Q: The target is DNA mismatch repair protein MutS-like N-terminal domain-containing protein, from Eubacteriales.

Target sequence: MGIINMIQTIKLVHKLDIILVKIGKFYQVYGKDAYIISYLFGYKLKRVENVMVCGFPLSSVNKIISILEDKKINYLIVDRRNNYEVDERLDNKNLNNYTKYFEKAKKYISYKTRIDNINNFLLENIDKEDFKDIIRKMEDVINERGEISSH

Starting minibinder: QEDLSEEDYAYNDFLMDALDALFSGDSKNKSSEDIIEEVADDYREEFEDEEEFEEFFEDLLEYLEEIKEDFQ

The two are predicted to dock like this:
């Protein structure tokens, strides 16, 4: 059974836990968990075989789980080479902020994608006749927002 | 958001770029070693010395081979 199918099986029981999968000297998180980790730490989020993936080296894990504990986000560490046995977990039954941070991550990543698309459009169109007007209008909107936000 | 070391971010980027390259359209024509070497040019300067780079390279190669077998 592949990693993706195994993680889906684990998530049936641990729906609101970040599943940290240890693979040798690295960790990976998948799907919604990958969104949360990418959002919290600024790590790259990549699509691998129709699944969103985020990974990090072993040297980072202690800082990462410390922050998950501080933010009260439940997690489960499983070791792929040890038949996905649980190495460590946080199982706070009174407060688990998993859903809160997933919603934040989803919103952030959605807008970041839109922002990246706008940036690419601007860079590709620097030589167009109306580019100067486009940039000026965008700057006008930003300046108006700054004045309104400060009041 | 959370402040990790410059090395942690570089290692993460190297890992994720290698993983992305492994699943690119022409990965069939390249060994995992070749994939890592192509990505490594952007990251070799982030390592203190060649020994640290070679150790990470070996760990990454082992990792990519395990992922590759899993997603076949």

A: All structures and outcomes here come from a prediction model, and real binding may differ.

Q: What does p.Glu2Tyr do to the binder?

A: Glu2, in the opening loop, lies against target Phe41 and Ile67, forms a salt bridge with Lys71 and hydrogen-bonds to Leu40 through the backbone. Predicted affinity is essentially unchanged, so the starting sequence remains the working design. Tyrosine keeps the packing and backbone bond, and its hydrogen bond to target Lys71 may compensate for the salt bridge.

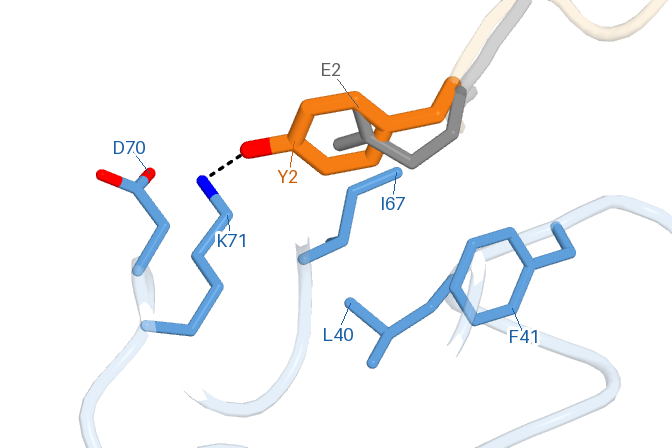
Binder edit p.Glu2Tyr beside target Leu40, Phe41, Ile67 and Lys71, with the old side chain gray, the new one orange and target residues blue. Only one of the repeated predictions is pictured each time, with dashes for its possible hydrogen bonds; a bond that most other predictions lack is treated as absent in the text.

Q: And p.Tyr43Asp, in the binder's second helix?

A: This tyrosine only grazes target Lys44. The variant is inferior by the score and is dropped. Aspartate makes no lasting target contact, and the interface changes don't explain the result. Losing the ring might unsettle the binder's own fold.

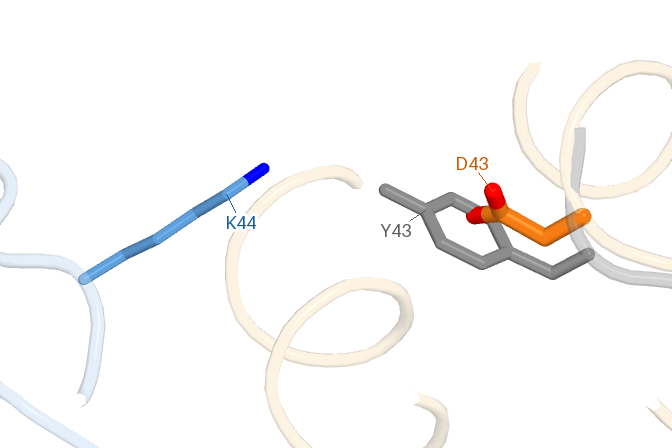
Binder edit p.Tyr43Asp near target Lys44.

Q: What about p.Gln1Gly with p.Ile35Val?

A: Gln1 rests on target Leu40, while Ile35, in the second helix, has no stable contact with the target. The score hardly moves, and neither edit is kept. Glycine just brushes target Leu40 and valine stays off the interface, suggesting that the terminal contact matters little.

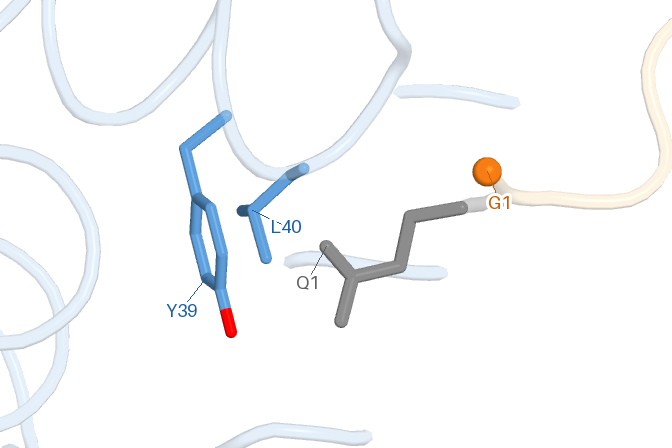
Binder edit p.Gln1Gly near target Tyr39 and Leu40.

Q: How does p.Asn12Tyr fare in the first helix?

A: Asn12 sits against target Tyr43 and hydrogen-bonds to the backbone of Lys44 and Gly55. The variant is expected to be a weaker binder, so asparagine stays. Tyrosine touches all of these and bonds to the target backbone at Tyr43 and Lys44, but no longer at Gly55. Binder Tyr9 also loses its bond to target Phe41. The ring probably fits poorly where an amide can link separate stretches of backbone.

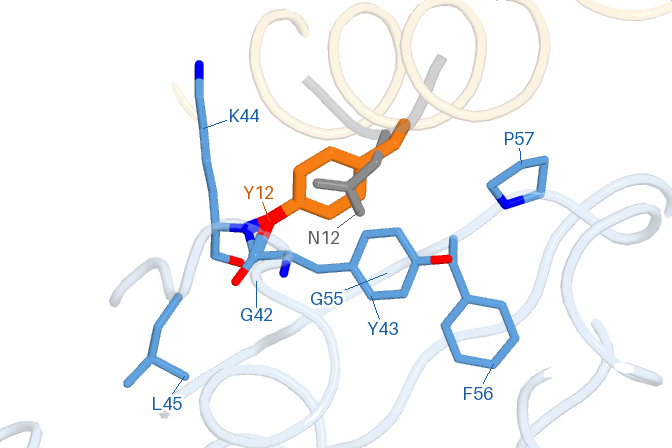
Binder edit p.Asn12Tyr among target Tyr43, Lys44, Gly55 and Phe56.

Q: What happens with p.Leu15Ala, a helical turn further on?

A: Leu15 nestles against target Phe26, Gly55 and Phe56. Predicted affinity is lower, and the edit is set aside. Of those partners, alanine reaches only Phe26, so it is probably too short to fill the space.

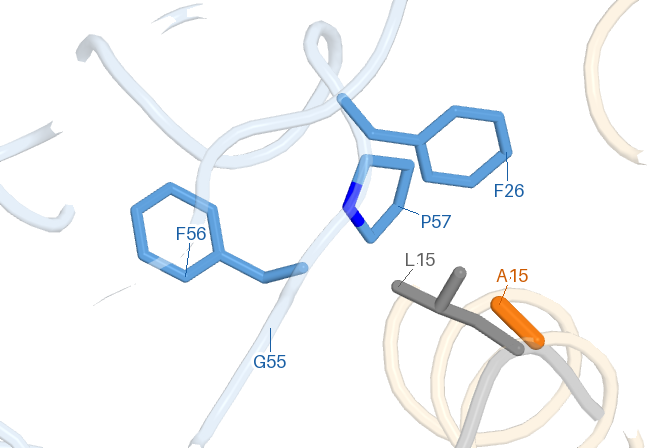
Binder edit p.Leu15Ala facing target Phe26, Gly55 and Phe56.

Q: And p.Glu66Arg, in the third helix?

A: Glu66 lies against target Ile23 and Arg80 and forms salt bridges with Arg80 and Arg81. By the score, this variant is inferior, so glutamate remains. Arginine still touches target Ile23 but gives up the bridges and puts positive charge near Arg80. Binder Glu69 picks up a bridge to that arginine, apparently too little to offset the reversal.

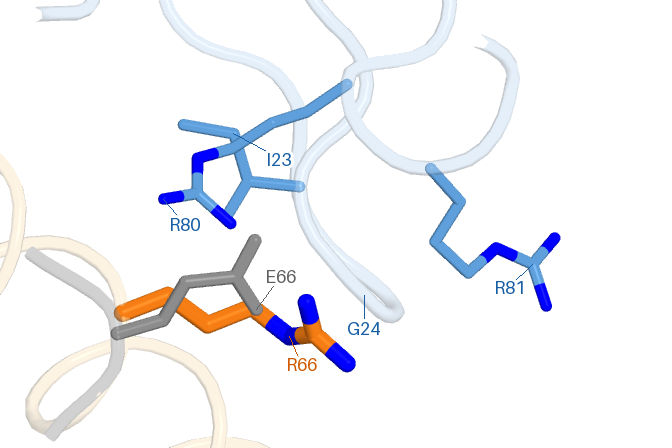
Binder edit p.Glu66Arg near target Ile23, Arg80 and Arg81.

Q: What does p.Phe71Trp do in the closing loop?

A: Phe71 contacts target Ile4, Val48 and Glu49. The variant is expected to be a stronger binder and becomes the working design. Tryptophan keeps those partners, adds target Tyr30, Val51 and Val53, and forms backbone hydrogen bonds with Ile3 and Ile4. Binder Asp70 and Gln72 also pair backbone to backbone with target Ile3 and Gly2, respectively. The larger ring likely fills this mostly hydrophobic patch better and steadies the tail.

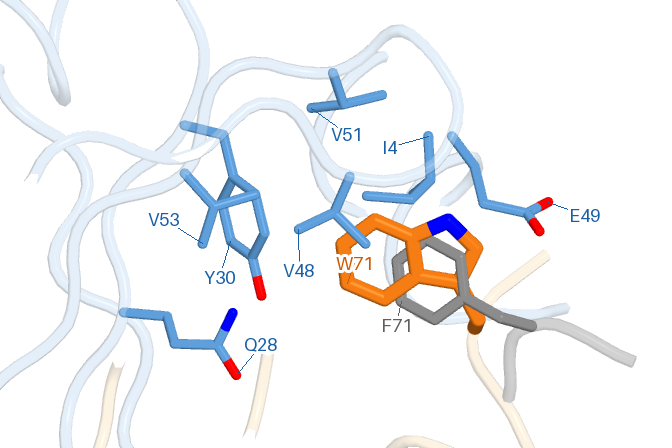
Binder edit p.Phe71Trp among target Ile4, Tyr30, Val48, Glu49, Val51 and Val53.

Q: With Trp71 in place, what does p.Glu2Tyr give?

A: Glu2 has its original contacts with target Leu40, Phe41, Ile67 and Lys71. Predicted affinity again stays level, and glutamate is retained. Tyrosine exchanges the salt bridge for a hydrogen bond and packing, so the charge seems dispensable here.

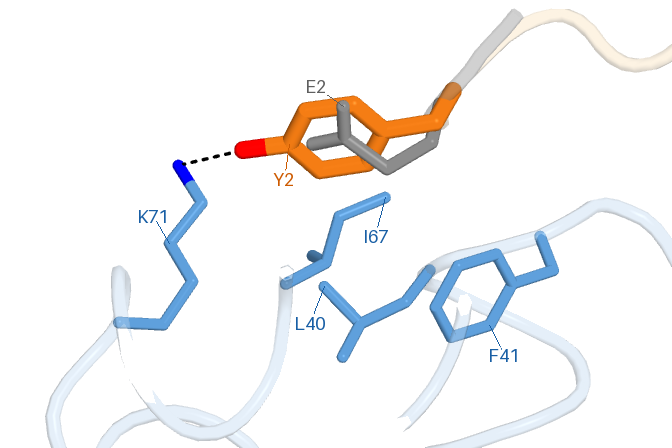
Binder edit p.Glu2Tyr beside target Leu40, Phe41, Ile67 and Lys71.

Q: What about p.Asn12Gln together with p.Leu15Gln?

A: Asn12 touches target Tyr43 and bonds to the backbone of Lys44 and Gly55, while Leu15 covers Phe26, Gly55 and Phe56. This variant is superior by the score, and both edits join Trp71 in the working design. Gln12 preserves asparagine's contacts and adds packing against target Lys44 and Phe56. Gln15 keeps leucine's partners and hydrogen-bonds to the backbone of target Phe56. Long amides plausibly suit a surface offering both aromatic rings and exposed backbone, though this variant cannot divide the credit.

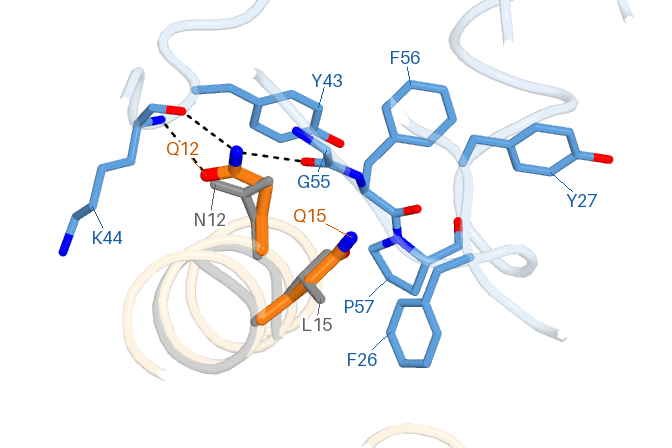
Binder edits p.Asn12Gln and p.Leu15Gln against target Phe26, Tyr43, Lys44, Gly55 and Phe56.

Q: How about p.Ser32Val?

A: Ser32, in the second helix, makes no lasting target contact. The variant is expected to bind about as well and is not adopted. Valine also stays clear of the target, which likely explains the indifference.

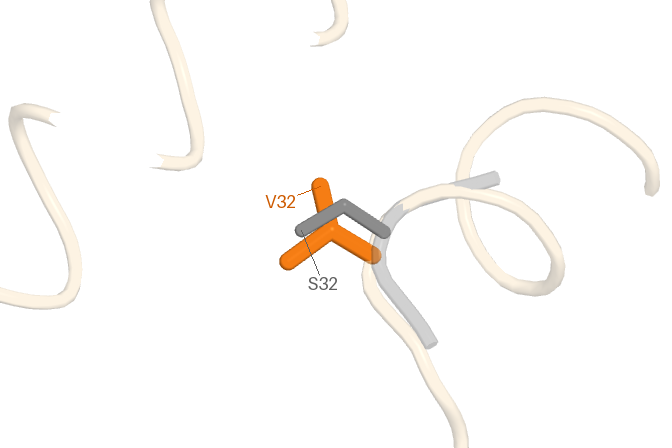
Binder edit p.Ser32Val, with no target residue near enough to draw.

Q: And p.Phe56Met, in the binder's third helix?

A: The binder's Phe56 leans on target Phe26. A weaker binder is expected, so phenylalanine stays. Methionine has no steady hold on the target, suggesting that a flat aromatic ring suits Phe26 better than a flexible chain does.

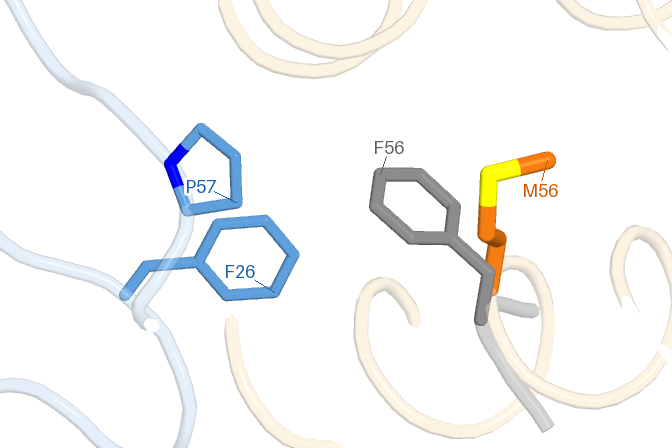
Binder edit p.Phe56Met near target Phe26 and Pro57.

Q: What comes of p.Gln1Gly with p.Glu45Gly?

A: Gln1 now touches target Gly42, and Glu45, in the second helix, is off the interface. Predicted affinity is much the same, leaving the working design as it is. Neither glycine engages the target, and the first side chain again looks expendable.

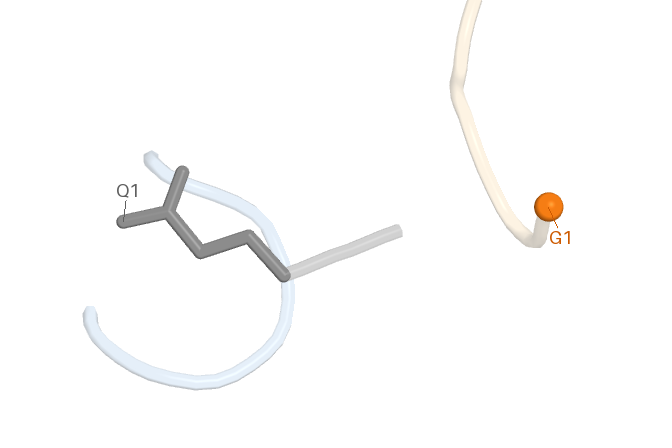
Binder edit p.Gln1Gly, with the old binder overlaid on the new pose and no target residue near enough to draw.

Q: What does p.Ile67Val change?

A: Ile67, in the third helix, rests against target Ile23. The variant is comparable by the score, and isoleucine is kept. Valine still reaches target Ile23, so the smaller branched side chain appears sufficient.

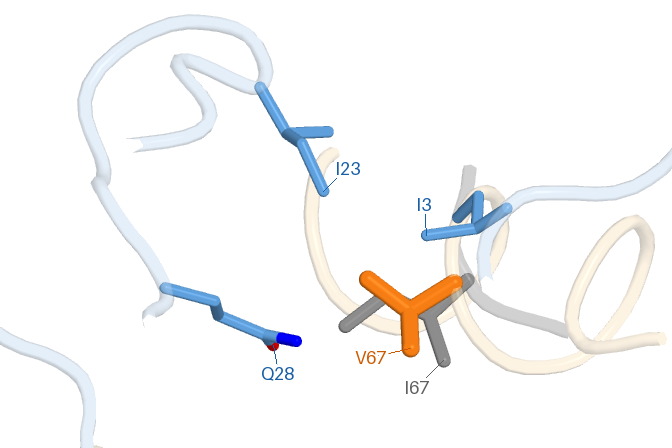
Binder edit p.Ile67Val near target Ile3, Ile23 and Gln28.

Q: And p.Gln12Asn, with Gln15 left in place?

A: Gln12 lies against target Tyr43, Lys44 and Phe56 and bonds to the backbone of Lys44 and Gly55. With this reversal, predicted affinity is lower, so glutamine stays. Asparagine keeps the hydrogen bonds but loses the packing on target Lys44 and Phe56. Glutamine's extra methylene therefore seems useful, at least alongside Gln15, whose own contribution remains unsettled.

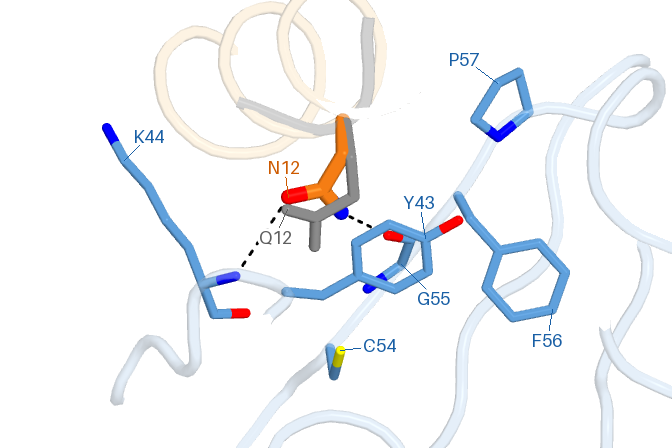
Binder edit p.Gln12Asn among target Tyr43, Lys44, Gly55 and Phe56.

Q: What about p.Tyr11Gln, in the first helix?

A: Tyr11 only skims target Pro57. The score shows no real difference, and the edit is left out. Glutamine lightly touches target Pro57 and Ser59, consistent with a tolerant position at the interface's edge.

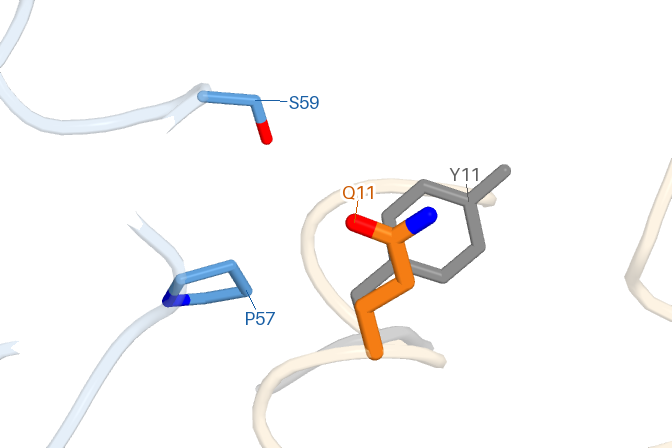
Binder edit p.Tyr11Gln near target Pro57 and Ser59.

Q: How does p.Asp20Ala with p.Glu46Lys fare?

A: Asp20, in the first helix, touches target Lys46 and forms a salt bridge with it. Binder Glu46, in the second, has no stable target contact. Expected binding is about equal, and neither edit is carried forward. Alanine still touches target Lys46 without the bridge, and the new lysine stays off the interface. The bridge may be redundant, since binder Asp17 pairs with the same target residue in the working design.

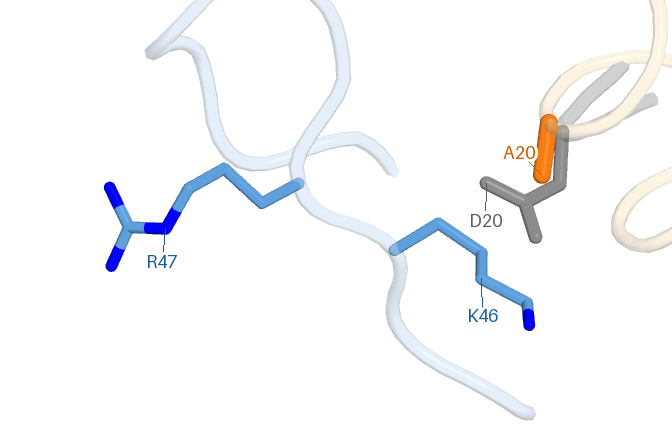
Binder edit p.Asp20Ala near target Lys46 and Arg47.

Q: Which design is best overall?

A: The one carrying p.Asn12Gln, p.Leu15Gln and p.Phe71Trp. Its predicted affinity is far higher than the starting design's, and its interface is modelled with confidence.

Final sequence: QEDLSEEDYAYQDFQMDALDALFSGDSKNKSSEDIIEEVADDYREEFEDEEEFEEFFEDLLEYLEEIKEDWQ

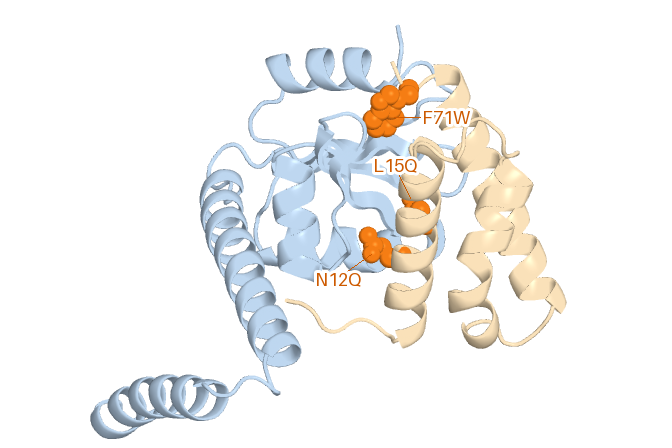
The final complex, with the target pale blue, the binder pale orange and the side chains that differ from the start as orange spheres.

Q: What does this target want from a binder?

A: The predictions favor an interface carried by the first and third helices and the tail. Binder position 12 does best with glutamine, which bonds to the target backbone at Lys44 and Gly55 while packing nearby. Position 15 favors a side chain long enough to reach target Gly55 and Phe56, such as leucine or glutamine. An aromatic ring at 56 suits target Phe26, an acid at 66 suits Arg80 and Arg81, and tryptophan at 71 suits the patch around Ile4, Tyr30 and Val48.

Binder positions 1, 2, 11, 20, 32, 35, 45, 46 and 67 tolerate the substitutions tried. The predictions argue against tyrosine at 12, alanine at 15, methionine at 56, positive charge at 66 and aspartate at 43, even though that last position scarcely meets the target.